Target sequence, a YbhB/YbcL family Raf kinase inhibitor-like protein from Alphaproteobacteria: MAFTLTSPAFQNGQPIPDRHARRRDNLSPFLEWSDPPPGTQSDVLVMEDTDAPSRASRHWVVYDIGGDRRHLAEGRSSKARTEDLPHGVNDFGNLHYDGPDQHPDGKPHTYRFRLAALGIANLPIGPEPDALVVWQAARENMLGEAELIGTYG

Starting sequence of the 78-residue minibinder: MKREVELDLKILKAHQSENYYVIRAIDLKTGQKYVISYNKKTKIVEGVLVVENGEVKEPEEEILEAVQKNDLLKLLEQ

In silico complex, binder last:
Amino acid sequence: MAFTLTSPAFQNGQPIPDRHARRRDNLSPFLEWSDPPPGTQSDVLVMEDTDAPSRASRHWVVYDIGGDRRHLAEGRSSKARTEDLPHGVNDFGNLHYDGPDQHPDGKPHTYRFRLAALGIANLPIGPEPDALVVWQAARENMLGEAELIGTYG
Amino acid sequence: MKREVELDLKILKAHQSENYYVIRAIDLKTGQKYVISYNKKTKIVEGVLVVENGEVKEPEEEILEAVQKNDLLKLLEQ
């Protein structure tokens, strides 16, 4: 059985609905996963724009997701609902979800949702970490990774 | 303007974790399908998505209230 990340909002490789776009409703999408590696104690989620410069590509950074959890409900990472779920600072400077944008060249961008399953319960990092700090710490403790791809634009 | 809505839910599929169920259900009256996030600890429905034609959308407030009125734990344990 494979560690799998999905969303009821869009299929892998398909467009992300406007409700999740940064300049629309900016609601974090419902995400669901199955079959994490045995021994998973926590998860880390990073959403990145693969078509953006690396220092402006991370839209959503969540860590210390409890290892028994199998979903994030729609809007779970809105500003009003982030108290119970640690976020890293995304490339917009925020501790919440910032959705896909429409870019000036009019071309769709590809967004990659990466879920890392970790063998530790808590990342050994300080407060308000940026995406690089979170992902580097995750990689050092990773048991497996699942991916979901969407497009927008 | 609110209207009273009553749902006759059947569980299609559910999975659980320590604190949550994620439930796929259908309303037997209308055939409308839902994805429901239910917190077992607080007994509160944390989110509902309406599934239509392979797409999801947020429900009207009346639907969210109607889902919450169902005894989801009892339906799941049957």

The site consisted mostly of target loops, together with the strand from Glu32 to Ser34 and the helical residue Arg19. The target offered nonpolar surface at Pro8, Ala9, Leu27 and Phe30, and a largely polar, charged loop from Asp68 to Glu74. The binder faced these with its strands and adjoining loops.

All structures and binding outcomes described here were predicted by computer, and none was measured. Each trial mutated the best design so far, termed the parent sequence, and was compared with it.

## Trial 1: H15N and L49Q

Following H15N and L49Q, the binder was predicted to bind less tightly, and neither mutation was kept. In the parent, binder His15 hydrogen-bonded to target Glu32, while binder Leu49 lay against target Phe30 and Glu74. The variant could not be placed reliably on the target. A polar glutamine may have suited the Phe30 ring poorly, but this trial did not separate the two mutations.

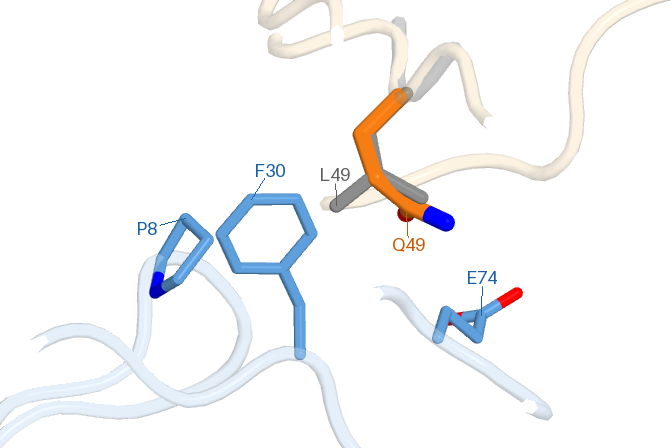
L49Q laid onto the parent's pose by target Pro8, Phe30 and Glu74, with the old side chain in gray, the new in orange and target residues in blue. Each close-up shows one of several predicted models, with close polar atoms joined by dashes; a bond that most other predictions lack is treated as absent in the text.

## Trial 2: L49Y and E58P

The modelled engagement of the L49Y and E58P variant faded, so the parent sequence stood. The mutations replaced the leucine on target Phe30 and a loop glutamate that formed a salt bridge with target Arg19, and no dependable binding mode emerged. Tyrosine may have been too bulky, or proline may have distorted the loop while removing its charge.

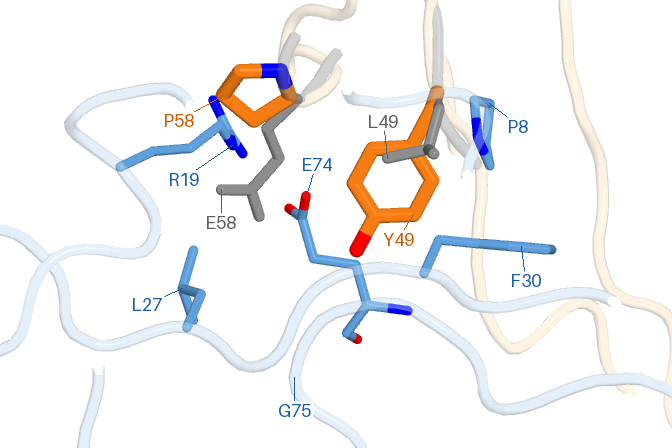
L49Y and E58P laid onto the parent's pose, with target Pro8, Arg19, Leu27, Phe30 and Glu74.

## Trial 3: Y20E

When the binder took on Y20E, the predicted result was a loss of binding, and the mutation was discarded. Tyr20, on the binder's second strand, had rested against target His71; with glutamate, the binder's placement became uncertain. Glutamate lacks the broad face that an aromatic ring offers a histidine, and its charge may have been unwelcome near target Asp68.

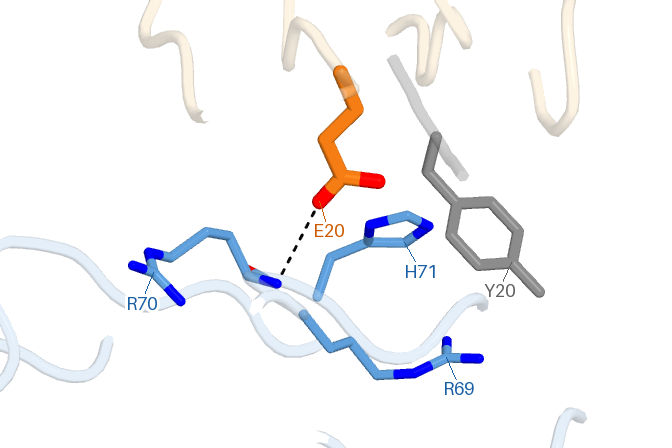
Y20E with target Arg69, Arg70 and His71.

## Trial 4: R24N

R24N was expected to weaken the complex and was not retained. Arg24, also on the binder's second strand, had formed a salt bridge with target Glu32. The variant's contacts could not be assigned, but asparagine is neutral and much shorter, and presumably supplied neither the charge nor the reach for that pairing.

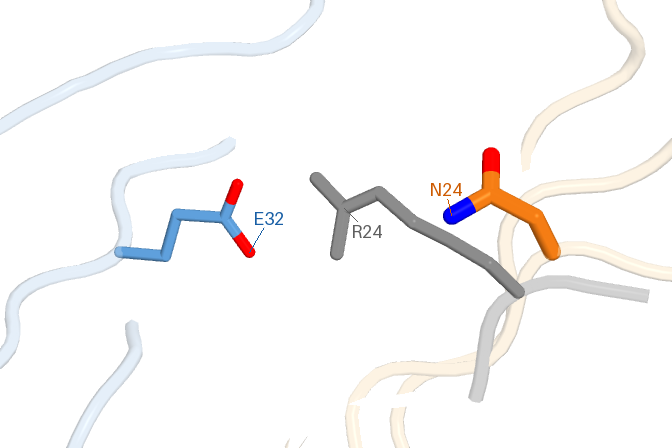
R24N with target Glu32.

## Trial 5: S37G

Following S37G, the binder was predicted to bind far more tightly, and this variant became the parent sequence. Ser37, on the third strand, had packed against target Phe30 and hydrogen-bonded to target His71, whereas glycine only grazed them.

The gains lay elsewhere. Binder Tyr20 now met target Asp68 and hydrogen-bonded to Arg69, and binder Val35 reached target Pro8. Meanwhile, binder Glu18 stopped packing against target Asp68, and binder Glu58 lost its salt bridge to target Arg19. Removing the serine side chain may have let the sheet settle more favorably over the target, a fit worth more than the hydrogen bond given up.

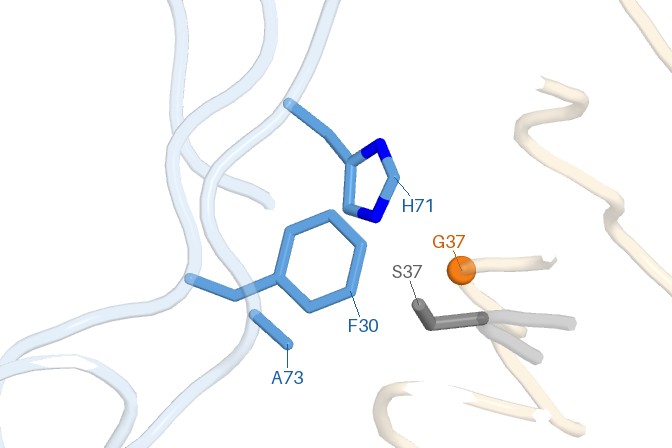
S37G with target Phe30, His71 and Ala73.

## Trial 6: V56T

The V56T variant's computed engagement with the target intensified, and the mutation joined S37G in the parent sequence. Val56, on the fifth strand, had contacted target Pro8 and Ala9. Threonine stayed against Pro8 and hydrogen-bonded to target Arg19 through both backbone and side chain. It shares valine's branched shape but carries a hydroxyl, which probably suited this boundary between nonpolar and charged surface.

Binder Glu58 also came to rest on target Leu27, close to the like charge of Asp25, and binder Tyr20 lost its hydrogen bond to target Arg69.

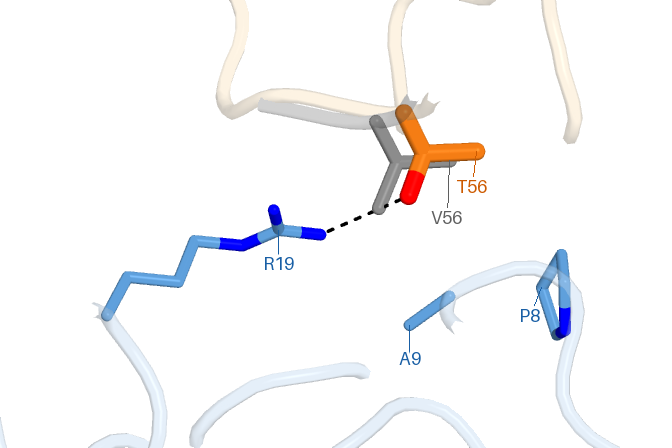
V56T with target Pro8, Ala9 and Arg19.

## Trial 7: E46M and G47I

Introducing E46M and G47I resulted in a large loss of predicted binding, and both were dropped. On the binder's fourth strand, Glu46 had made a salt bridge with target Arg69, a hydrogen bond to His71 and a backbone hydrogen bond to Arg81. Binder Gly47 had just brushed target Phe30 and Ala73. The variant had no credible bound arrangement. Methionine could not supply the charge, and isoleucine may have crowded the surface near Phe30; either or both could have been responsible.

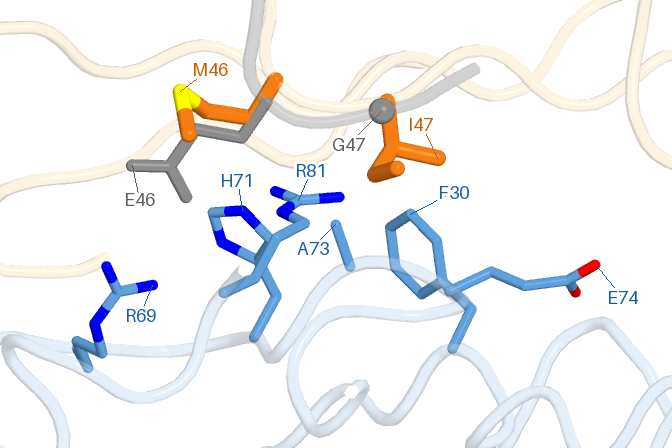
E46M and G47I laid onto the parent's pose, with target Phe30, Arg69, His71, Ala73 and Arg81.

## Trial 8: H15N and V48L

H15N with V48L was expected to leave the complex about as stable as before, and the parent sequence was retained. His15, on the binder's first strand, by now made only glancing contact with target Glu32, Trp33 and Arg70. Asparagine hydrogen-bonded to Glu32 and the Trp33 backbone, while neither residue at binder position 48 touched the target consistently. Binder Tyr20 regained its hydrogen bond to target Arg69, and binder Glu58 left target Asp25 and Leu27. These exchanges brought no evident net benefit.

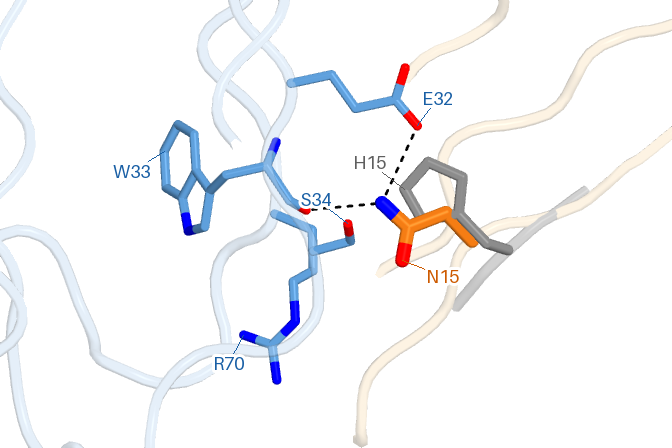
H15N with target Glu32, Trp33, Ser34 and Arg70.

## Trial 9: V35S

Following V35S, the binder was predicted to bind far less tightly, and the mutation was rejected. Val35, on the third strand, had sat against target Pro8 and Phe30. With serine, the complex could not be modelled with confidence. A small polar side chain probably left these nonpolar rings poorly covered, with no partner for its own hydroxyl.

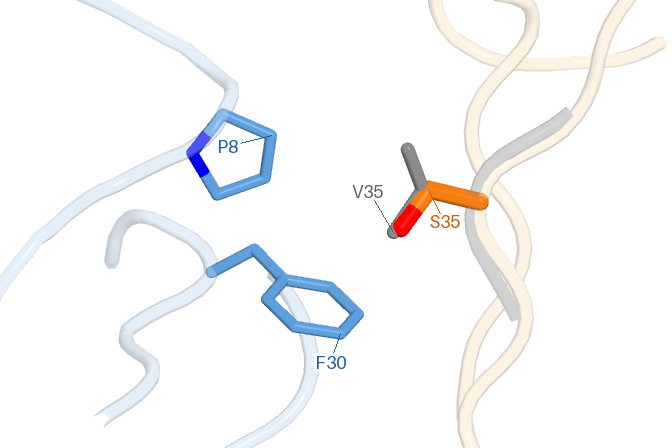
V35S laid onto the parent's pose, with target Pro8 and Phe30.

## Trial 10: S17E

The S17E variant's modelled engagement fell sharply, leaving the parent sequence in place. Ser17, in a binder loop, had hydrogen-bonded to the backbone of target Asp68 and fitted against Asp68 and Arg70. No reliable placement was found for the variant. Although glutamate might in principle pair with Arg70, it was probably too long for this close approach and brought negative charge toward Asp68.

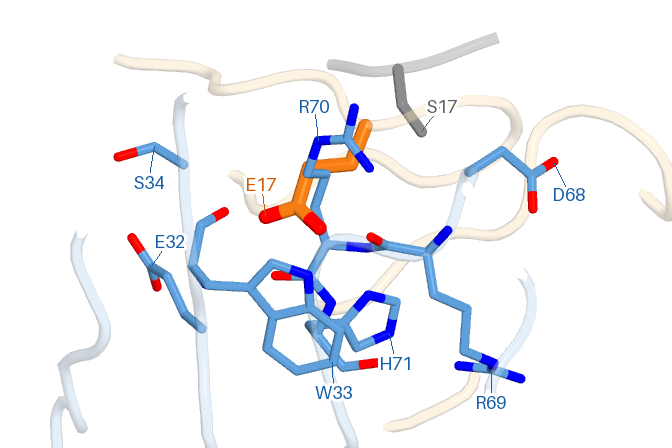
S17E laid onto the parent's pose, with target Glu32 to Ser34 and Asp68 to His71.

## Trial 11: H15N

When the binder took on H15N alone, predicted binding was essentially unchanged, and the mutation was not adopted. Asparagine again replaced histidine's light contacts with hydrogen bonds to target Glu32 and the Trp33 backbone. Binder Thr56 gained a hydrogen bond to the backbone of target Pro8, and the charge of binder Glu18 no longer lay close to target Asp68.

New hydrogen bonds often merely replace those made with water, which may explain the lack of gain. The result suggested that V48L had mattered little in trial 8, and it cast suspicion on L49Q in trial 1, although that trial had a different parent.

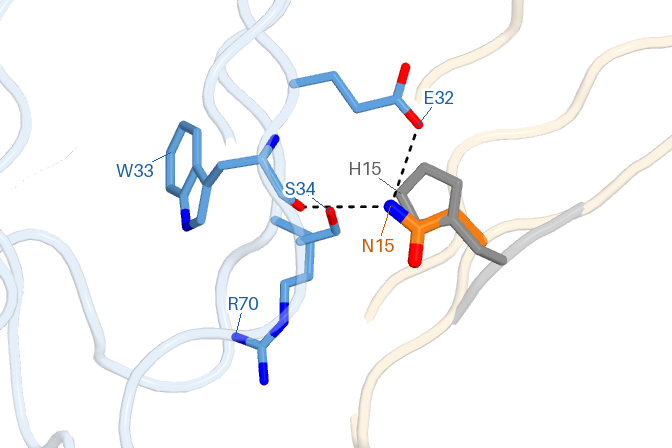
H15N with target Glu32, Trp33, Ser34 and Arg70.

## Trial 12: R24N

R24N, now made alongside S37G and V56T, was expected to weaken the complex greatly and was again discarded. It removed the arginine that paired with target Glu32, and the binder's position was once more unresolved. A loss in both backgrounds suggested that improvements elsewhere could not substitute for this salt bridge.

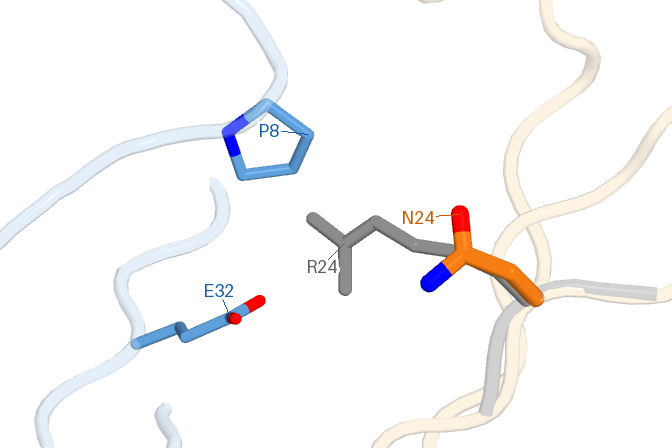
R24N laid onto the parent's pose, with target Pro8 and Glu32.

## Trial 13: T56D

Following T56D, the binder was predicted to hold the target far less tightly, so threonine stayed. Thr56 had combined packing against target Pro8 with hydrogen bonds to Arg19. Aspartate gave no trustworthy complex, despite having a charge complementary to the arginine. Since valine had been tolerated and threonine preferred, the position seemed to need a β-branched residue, which favors a strand and offers nonpolar surface to Pro8.

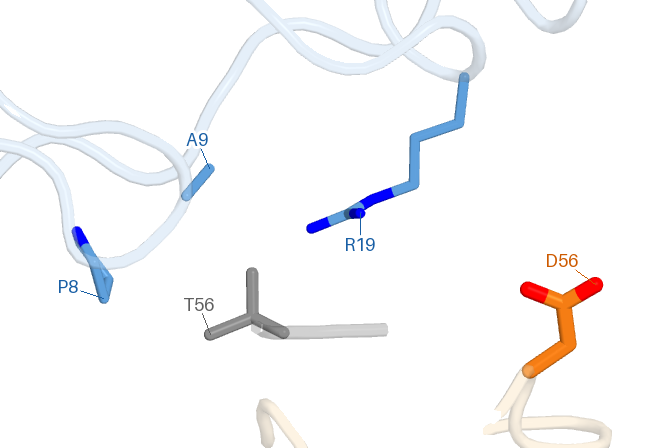
T56D laid onto the parent's pose, with target Pro8, Ala9 and Arg19.

## Trial 14: Y20Q

The Y20Q variant's computed engagement dropped steeply, and it was set aside. Binder Tyr20 had spread across target Asp68, Arg69 and His71. Glutamine still lay against Arg69 and hydrogen-bonded to His71, but no longer packed against Asp68 or His71. Because neutral glutamine and charged glutamate both fared poorly here, loss of the aromatic ring was the simplest shared explanation.

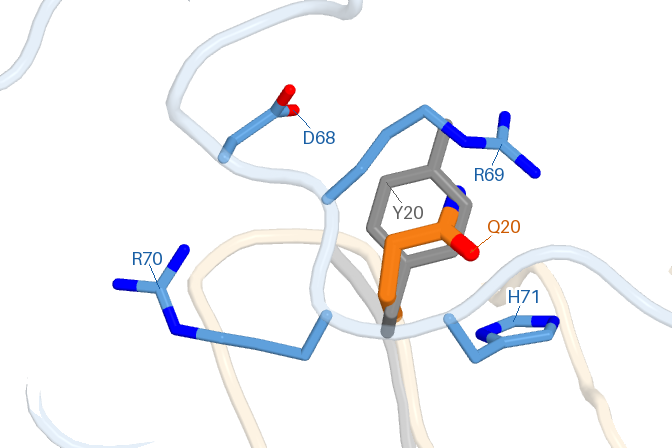
Y20Q with target Asp68, Arg69, Arg70 and His71.

## Trial 15: Y21A and K57R

Introducing Y21A and K57R resulted in an improvement in predicted binding, and both entered the parent sequence. Before and after mutation, binder position 21 on the second strand only skimmed target His71, as did position 57 on the fifth strand with target Arg19. Elsewhere, the close approach of like charges between binder Glu18 and target Asp68 disappeared, but that had also happened without benefit in trial 11. The contacts did not explain the gain, and neither mutation could be credited alone.

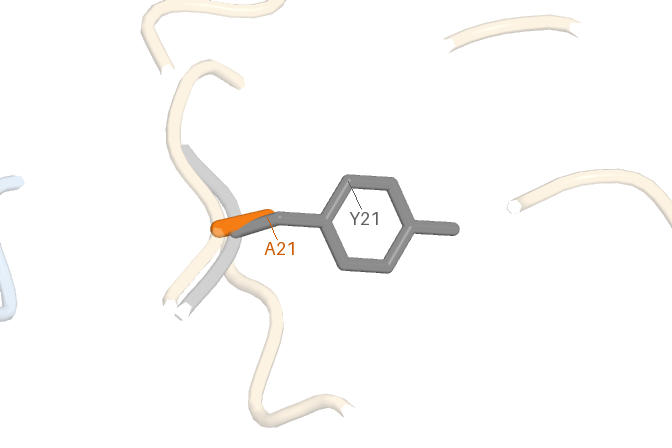
Y21A, with no target residue close enough to be drawn.

## Trial 16: L49Q

L49Q alone was expected to weaken the complex and was not carried forward. Leu49, on the binder's fourth strand, had packed against target Pro8, Phe30 and Glu74. Glutamine kept the latter two and hydrogen-bonded to target Arg19 and Glu74, but lost Pro8. Hydrogen bonds to target Asp68 were also lost from binder Ser17 and the backbones of Glu18 and Asn19. Consistent with trials 1 and 2, an aliphatic side chain appeared to suit this patch better than one with a polar tip.

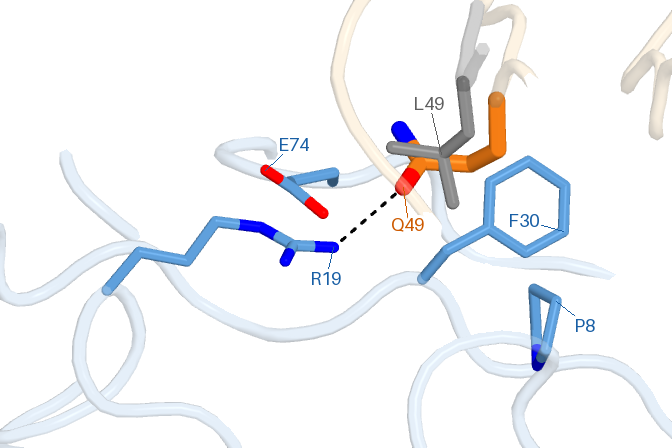
L49Q with target Pro8, Arg19, Phe30 and Glu74.

## Trial 17: I36V

Following I36V, the binder was predicted to bind about as tightly as the parent sequence, which was retained. Both residues at this third-strand position made only marginal contact with target Phe30. Side chains alternate sides along a strand, so position 36 probably pointed away from the face bearing Val35, where losing a methyl group mattered little to the interface.

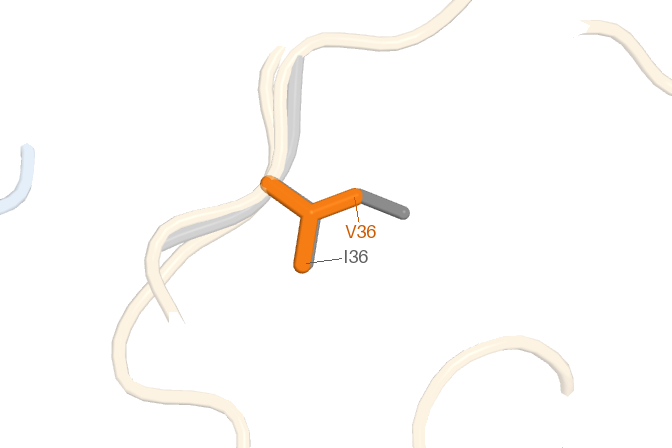
I36V, with no target residue close enough to be drawn.

## The final design

The best design overall came from trial 15 and carried Y21A, S37G, V56T and K57R. It was predicted to bind far better than the start, and its interface was modelled with confidence.

Final sequence: MKREVELDLKILKAHQSENYAVIRAIDLKTGQKYVIGYNKKTKIVEGVLVVENGETREPEEEILEAVQKNDLLKLLEQ

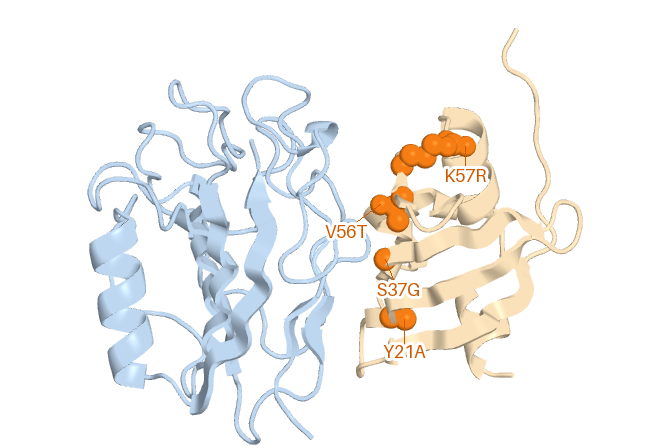
The whole final complex, with the target in pale blue, the binder in pale orange and the side chains that differ from the start as orange spheres.

## What the target wanted from a binder

The predictions favored a close, nonpolar fit over target Pro8 and Phe30, supplied by binder Val35 and Leu49, with glycine preferred to serine at position 37. Binder Val22 also lay against Phe30 but was never varied. Around this patch, they favored an aromatic residue at binder position 20 against target Asp68, Arg69 and His71, arginine at 24 to pair with target Glu32, and threonine at 56 to serve both target Pro8 and Arg19. A small hydrogen-bonding residue at binder position 17 suited target Asp68. Binder Glu46, which paired with target Arg69, and Gly47 were best left in place, and binder Ala21 and Arg57 were preferred, although each pair was tested only jointly.

The predictions disfavored polar replacements at binder positions 35 and 49, acidic residues at 17, 20 and 56, and removal of the ring at 20 or the charge at 24. The mutations tried at 15, 36 and 48 appeared neutral. Added hydrogen bonds accompanied a predicted gain where the side chain kept its shape, as at position 56, but did not make up for lost packing at 20 or 49.